# Antibody replacements against the bacterial iron transporter FeoA

The target, FeoA: MNLLTAPINTPLKIIKVKMEGIQERQLSNMGFVTESEIMIISESSGNLIVNVKDCRVAIGKEIAQKIVVRTK

The starting antibody Fv, with heavy chain (HC) and light chain (LC) each numbered sequentially: VH: EVQLVQSGAEVKKPGSSVKVSCKASGGEDDDGVISWVRQAPGQGLEWMGAIISDSGITNYAQKFQGRVTITADESTSTAYMELSSLRSEDTAVYYCARIPEEYDALGYWGQGTLVTVSS VL: NFMLTQPHSVSESPGKTVTISCTRSSGSIGYGYVQWYQQRPGSAPTTVIYEGDERPSGVPDRFSGSIDSSSNSASLTISGLKTEDEADYYCQSNTLSNFRSIFGGGTKLTVL

A model of the two together, with the target as the first chain:
């Protein structure tokens, strides 16, 4: 499932990040990489607030739809 | 490649319960969301709820909260929807469906199960 | 949450183009969140557009989807209409962070 549809307050594992270039590198440096754990904390004005590597990060809808996750 | 096969039609009395099965076959499906959608005669599609099949996490439409229970048996690749306290308004075709995701480009719908609630 | 509003029916002649709208009542219509389903009488729905503008394998390229943020709507466009396109069409969108689905009321397409 993509991150936008995933359940809130649920441990998720990143399976794939469908981005290239500078955006991929920036996300990778923040911990958005395959096998990383991520959790959706809240939704605000079309942005998701997520916890990754013990950091809270706001990501836009376009970025979130390109992050593929699973619950286990 | 993946097919969703549902249990057969049922006729029920008001106040009873129905349990519809939905078996995935013909492929692998280890981390999908199965939705249950119904359609009353001559009416549109109505989402009832969904389950993440391998974790068992569910969410239900508010209209059905307290009457619907969705479960999955990962060992048999089968999801179940149980609707209790049936009324004549619950007469509908009940579908299981896998909603398309960017990772999985194809949506799959079961053939539908007619449930008739007769007084 | 929100509602998705579709016209009850549309009609057009073979070979022409039809557009079916899907307007979201509250909150931003989600780019990549709108699916379109075709349902022929007596059959289960099938997906013709997913994530706003993507076509599944086997769906003709005369089916296209788009999002208009200014009107908060999605559109299904069918060009080169064929009699086999006569069906009911449903839009569907998900809520963020809860995997809940909401369907539009459906549109009956008649090809005359």
């Amino acid at each position: 499932m993509n991150l936008l549809t995933a359940p809130i307050n649920t441990p998720l594992k990143i399976i794939k990040v469908k981005m290239e270039g500078i955006q991929e590198r920036q996300l990778s440096n923040m911990g958005f990489v395959t096998e990383s754990e991520i959790m959706i904390i809240s939704e605000s004005s079309g942005n998701l607030i997520v916890n990754v590597k013990d950091c809270r990060v706001a990501i836009g809808k376009e970025i979130a739809q390109k992050i593929v996750v699973r619950t286990k | 490649e993946v097919q969703l096969v549902q249990s057969g039609a049922e006729v029920k009395k008001p106040g009873s319960s129905v349990k519809v099965s939905c078996k995935a076959s013909g492929g692998e499906d280890d981390d999908g969301v199965i939705s249950w959608v119904r359609q009353a005669p001559g009416q549109g599609l109505e989402w009832m709820g969904a389950i993440i099949s391998d974790s068992g996490i569910t969410n239900y439409a508010q209209k059905f909260q307290g009457r619907v229970t969705i479960t999955a048996d990962e060992s048999t690749s089968t999801a179940y929807m149980e609707l209790s306290s049936l009324r004549s308004e619950d007469t509908a075709v009940y579908y299981c469906a896998r909603i398309p995701e960017e990772y999985d480009a194809l949506g799959y719908w079961g053939q539908g199960t007619l449930v008739t609630v007769s007084s | 949450n929100f509602m998705l509003t579709q016209p009850h029916s549309v009609s057009e002649s073979p070979g022409k183009t039809v557009t079916i709208s899907c307007t979201r009542s509250s909150g931003s219509i989600g780019y990549g969140y709108v699916q379109w389903y075709q349902q022929r009488p007596g059959s289960a729905p099938t997906t013709v557009i997913y994530e706003g503008d993507e076509r599944p394998s086997g769906v003709p390229d005369r089916f296209s989807g788009s999002i208009d943020s200014s009107s908060n709507s999605a559109s299904l466009t069918i060009s080169g209409l064929k009699t086999e396109d006569e069906a009911d069409y449903y839009c569907q969108s998900n809520t963020l962070s809860n995997f809940r689905s909401i369907f539009g009321g459906g549109t009956k397409l008649t090809v005359l």

All structures and outcomes here came from computed predictions, and none was measured.

## HC E101F and LC E51L

The first mutant replaced two glutamates. HC E101, in CDR-H3, lay against FeoA's M1 and hydrogen-bonded to its backbone, while LC E51, in CDR-L2, had no consistent target contact. Once both replacements were made, the binder was predicted to grip far more loosely than the starting design, which remained the current lead.

The mutant could not be placed reliably on the target. Phenylalanine cannot reproduce glutamate's hydrogen bond, which may have mattered, but either replacement could have been responsible.

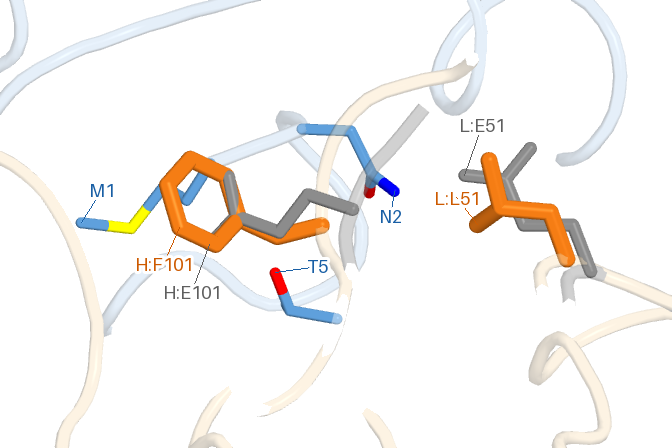
HC E101F and LC E51L are overlaid on the earlier pose, with old side chains in gray, new ones in orange and FeoA's M1, N2 and T5 in blue. The close-ups each come from a single predicted structure, whose polar contacts are dashed; only those that persist from model to model count as bonds in the text.

## LC G32F

LC G32, in CDR-L1, only grazed FeoA's Q65. The predicted effect of a phenylalanine here was neutral, and the current lead stayed.

The ring rested on FeoA's L4, but HC E101 lost its hydrogen bond to the target's M1. The gain and loss may have canceled.

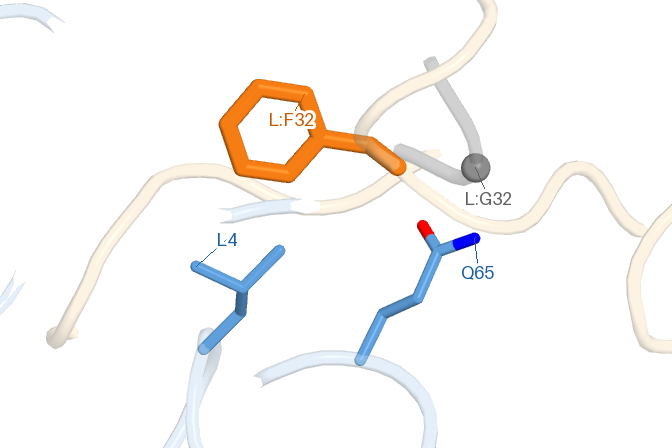
LC G32F is shown with FeoA's L4 and Q65.

## HC S55D and LC E51T

HC S55, in CDR-H2, sat against FeoA's T71 and hydrogen-bonded to it, whereas LC E51 had no regular partner. With aspartate and threonine in their respective places, the modelled binder appeared to bind far less tightly, and both were discarded.

No dependable pose emerged. Aspartate adds charge and cannot donate a hydrogen bond as serine does, so it may have suited T71 poorly. However, this mutant and the first both removed LC E51, leaving that loss an equally open explanation.

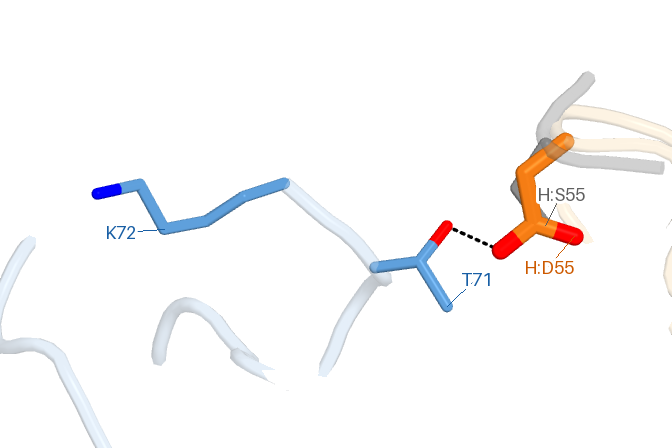
HC S55D is shown with FeoA's T71 and K72.

## LC G32E

Next, the LC glycine that brushed FeoA's Q65 became glutamate. The LC G32E form was predicted to grip about as tightly as the current lead and was not kept.

The glutamate only skimmed the target's L4 and T5, apparently finding no partner for its charge.

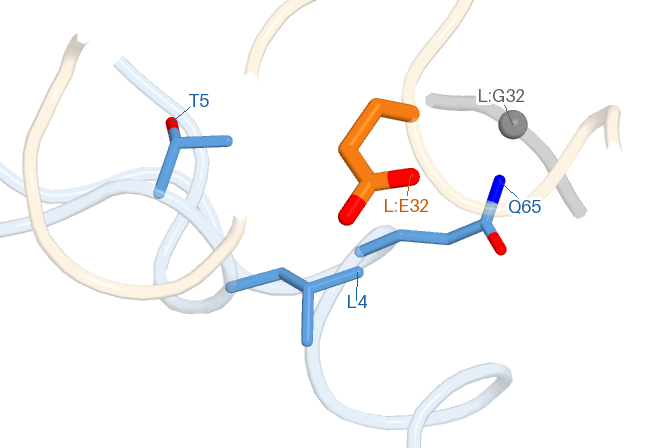
LC G32E is shown with FeoA's L4, T5 and Q65.

## HC G32P

HC G32, in CDR-H1, made no lasting contact with FeoA. Once it became proline, the binder was expected to grip more tightly, and this mutant became the current lead.

The proline made no lasting contact either. Its neighbor HC D31, however, gained hydrogen bonds to the backbone and side chain of FeoA's T71, while HC D54 lost its bond to that residue. Glycine leaves a backbone flexible and proline restricts it, so the replacement may have held the loop in a shape that presented HC D31 well.

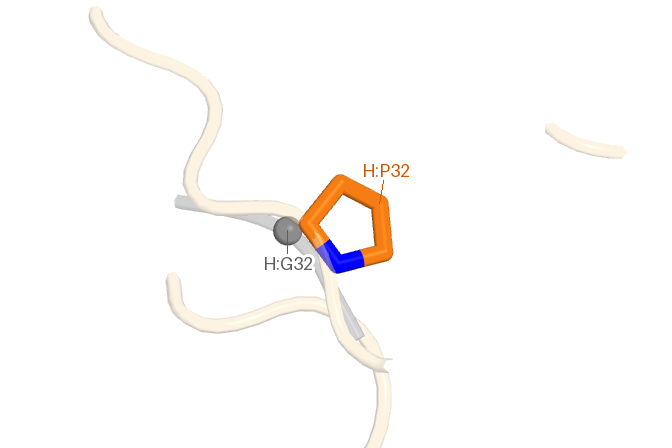
HC G32P is shown with no FeoA residue close enough to draw.

## HC D54Q

In the current lead, HC D54 of CDR-H2 formed a salt bridge with FeoA's R70 and a backbone hydrogen bond with its K72. The computed effect of glutamine on binding was neutral, so aspartate stayed.

The glutamine had no consistent target contact. The lost interactions probably contributed little overall, as often happens when water competes for polar groups.

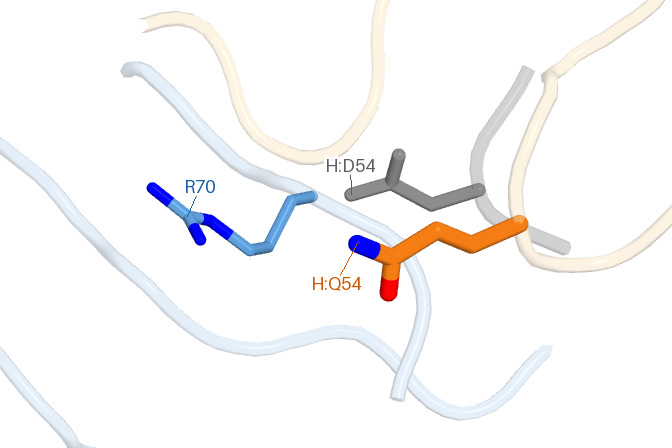
HC D54Q is shown with FeoA's R70.

## HC E102Y

HC E102, in CDR-H3, formed a salt bridge with FeoA's K18. With tyrosine there, the modelled binder appeared to bind about as tightly, and the current lead was unchanged.

The tyrosine leaned on the target's K16 and V68 instead. This suggested a roughly even trade of charge pairing for packing.

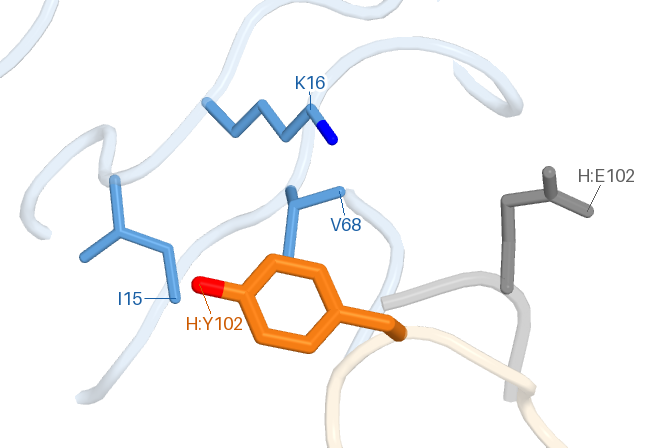
HC E102Y is shown with FeoA's I15, K16 and V68, with the old binder overlaid on the new pose.

## LC Y33F and LC L96S

LC Y33, in CDR-L1, had no stable target contact, and LC L96, in CDR-L3, rested on FeoA's L4. The form carrying both LC Y33F and LC L96S was predicted to grip more tightly and became the current lead.

LC F33 settled against FeoA's Q65, while LC S96 kept the L4 contact and added a hydrogen bond to the target's E43. Nearby, LC Y31 reached FeoA's E62, and the LC G32 backbone bonded to Q65. HC E101 exchanged its packing on the target's M1 for a bond between backbones. Trimming these side chains may have seated the light chain better against the helix bearing E62 and Q65, though neither replacement could be credited alone.

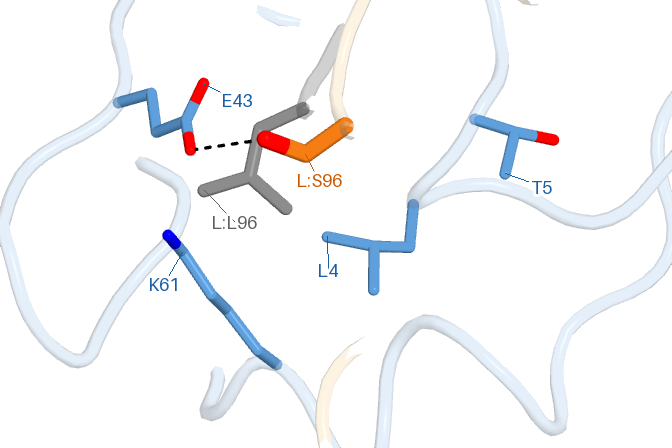
LC L96S is shown with FeoA's L4, T5, E43 and K61.

## HC I52L and LC Y31F

HC I52, in CDR-H2, touched FeoA's M1, P7 and T71, and LC Y31, in CDR-L1, lay along its K61 and E62. Once they became leucine and phenylalanine, the binder was predicted to grip more loosely than the current lead, so neither was kept.

The leucine retained M1 and P7 but missed T71, while the phenylalanine kept tyrosine's partners. Isoleucine's branching may have fitted this surface better, although the missing tyrosine hydroxyl could also have mattered.

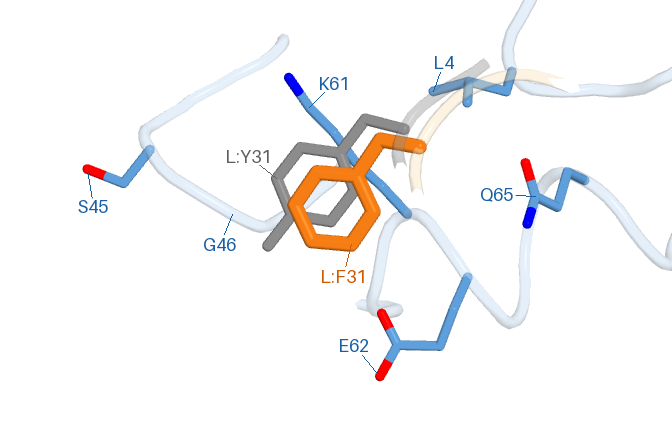
LC Y31F is shown with FeoA residues including K61, E62 and Q65.

## LC G32F on the current lead

By now, LC G32 was hydrogen-bonding to FeoA's Q65 through its backbone. The predicted effect of phenylalanine in this setting was strongly detrimental, and glycine stayed.

The ring again found the target's L4, but this position's bond to Q65 disappeared. LC Y31 gained a backbone bond to Q65 while losing touch with FeoA's E62, and LC S97 lost a hydrogen bond to its E43. The same replacement had been neutral earlier, so glycine probably became important only after the loop had settled against the helix.

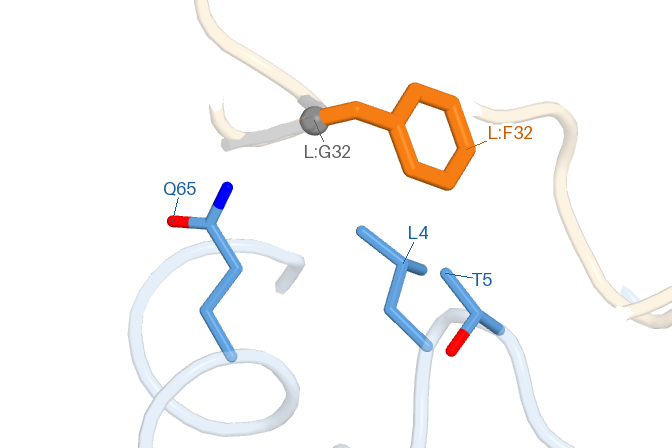
LC G32F is shown with FeoA's L4, T5 and Q65.

## HC D104L

HC D104, in CDR-H3, pressed against FeoA's N2 and hydrogen-bonded to it. With leucine there, the modelled binder appeared to bind less tightly, and the mutant was set aside.

Leucine touched the target's N2 and L4 without that bond. HC E101 and E102 gained packing around FeoA's V68, but the backbone bonds from HC E101 to its M1 and from LC G30 to its Q65 vanished, as did LC Y31's contact with its E62. The extra packing apparently did not repay those losses.

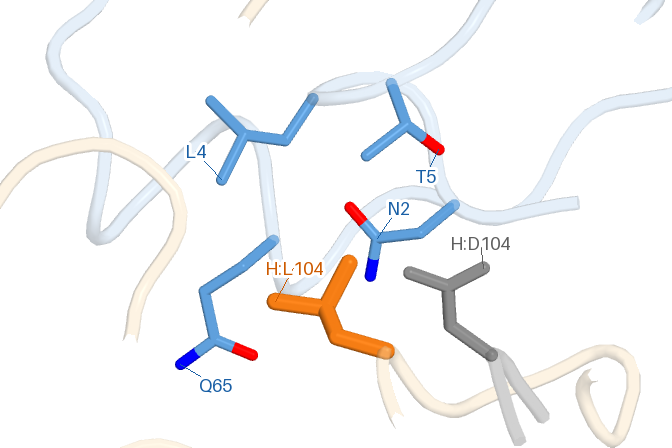
HC D104L is shown with FeoA's N2, L4, T5 and Q65.

## LC S96R

LC S96 sat against FeoA's L4 and hydrogen-bonded to its E43. The LC S96R form was predicted to grip far less tightly, so serine remained.

No trustworthy pose was available to explain why. Arginine can pair with glutamate, but it may have been too long for this site, or repelled by the target's nearby K61. Both leucine and serine, shorter and uncharged, had been accommodated.

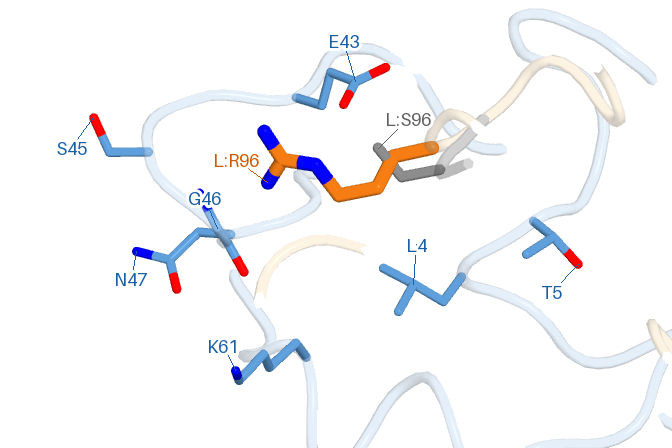
LC S96R is shown with FeoA residues including L4, E43 and K61.

## LC S97L

LC S97, in CDR-L3, shared a backbone-to-backbone hydrogen bond with FeoA's L4 and also bonded to its E43. Once it became leucine, the binder was expected to grip more tightly, making this the current lead.

The backbone bond survived, and the new side chain nestled among the target's I8, I40, E43 and L48. Hydrogen bonds to E43 from LC positions 96 and 97 were lost, along with HC E101's backbone bond to FeoA's M1. Covering this largely hydrophobic patch probably outweighed them.

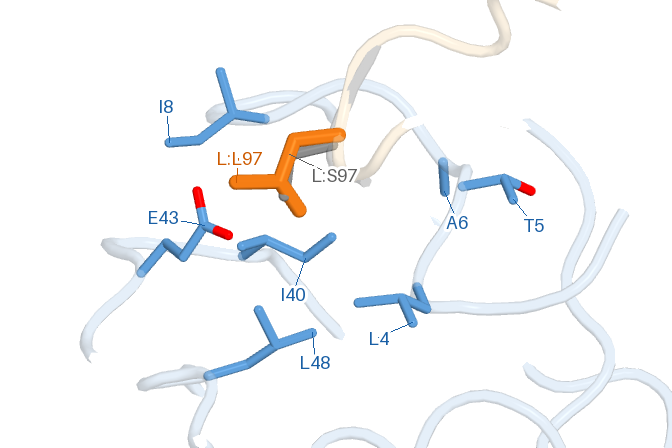
LC S97L is shown with FeoA residues including L4, I8, I40, E43 and L48.

## LC Y31S

The ring of LC Y31 lay across FeoA's K61 and E62. The computed effect of shrinking it to serine was strongly detrimental to binding, and tyrosine was retained.

Serine scarcely reached the target's L4 and K61, and LC G32 and F33 lost their backbone bonds to its Q65. The ring likely both supplied packing and braced the neighboring loop.

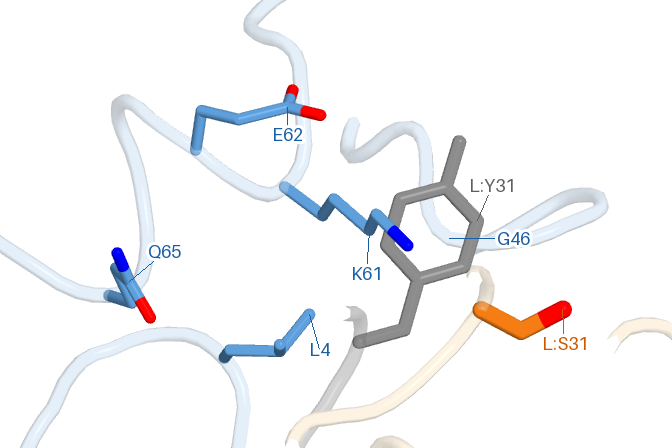
LC Y31S is shown with FeoA residues including L4, K61, E62 and Q65.

## HC D29T

HC D29, in CDR-H1, had no persistent contact with FeoA. With threonine there, the modelled binder appeared to bind about as tightly, and the current lead stood.

Threonine found no partner either, which probably explained the indifference.

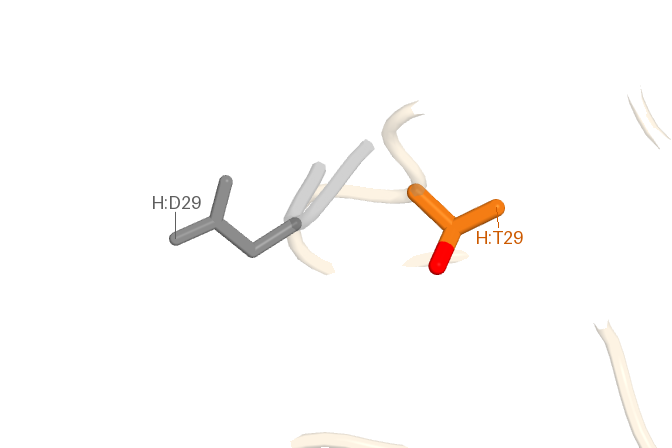
HC D29T is shown with the old binder overlaid on the new pose and no FeoA residue close enough to draw.

## The design with HC G32P and LC Y33F, L96S and S97L

The best design carried these four replacements. It was predicted to bind far better than the start, with moderate confidence in its modelled interface.

Its sequence: VH: EVQLVQSGAEVKKPGSSVKVSCKASGGEDDDPVISWVRQAPGQGLEWMGAIISDSGITNYAQKFQGRVTITADESTSTAYMELSSLRSEDTAVYYCARIPEEYDALGYWGQGTLVTVSS VL: NFMLTQPHSVSESPGKTVTISCTRSSGSIGYGFVQWYQQRPGSAPTTVIYEGDERPSGVPDRFSGSIDSSSNSASLTISGLKTEDEADYYCQSNTSLNFRSIFGGGTKLTVL

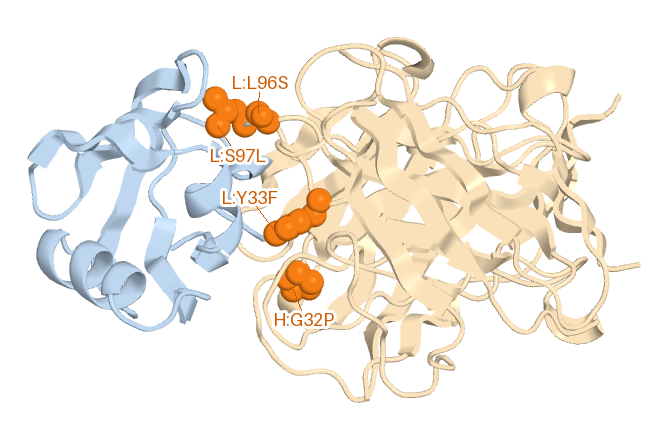
The final complex shows FeoA in pale blue and the binder in pale orange, with side chains that differ from the start as orange spheres.

## What FeoA wanted from a binder

The predictions favored a CDR-L3 whose backbone, at LC 97 to 99, hydrogen-bonded to FeoA's L4 and T5. They preferred leucine at LC 97 for the target's I8, I40 and L48 patch, with an uncharged residue such as serine at LC 96. Against the target's K61 to Q65 helix, they favored an aromatic ring at LC 31 and glycine at LC 32, alongside phenylalanine at LC 33, so that the loop's backbone could bond to Q65.

On the heavy chain, the favored design had proline at HC 32, with HC D31, I52 and S55 gathered around FeoA's T71 and HC E101 against its M1. Aspartate was preferred over leucine at HC 104. HC 29, 54 and 102 tolerated the replacements tried, even when a salt bridge was lost.

The predictions argued against arginine at LC 96, a small residue at LC 31, and bulk at LC 32 once that loop was seated. They also suggested caution at HC I52, HC S55, HC E101 and LC E51, the last of which formed a salt bridge with FeoA's K18 in the final model. Those four were changed only in paired mutants, so their individual importance remained uncertain.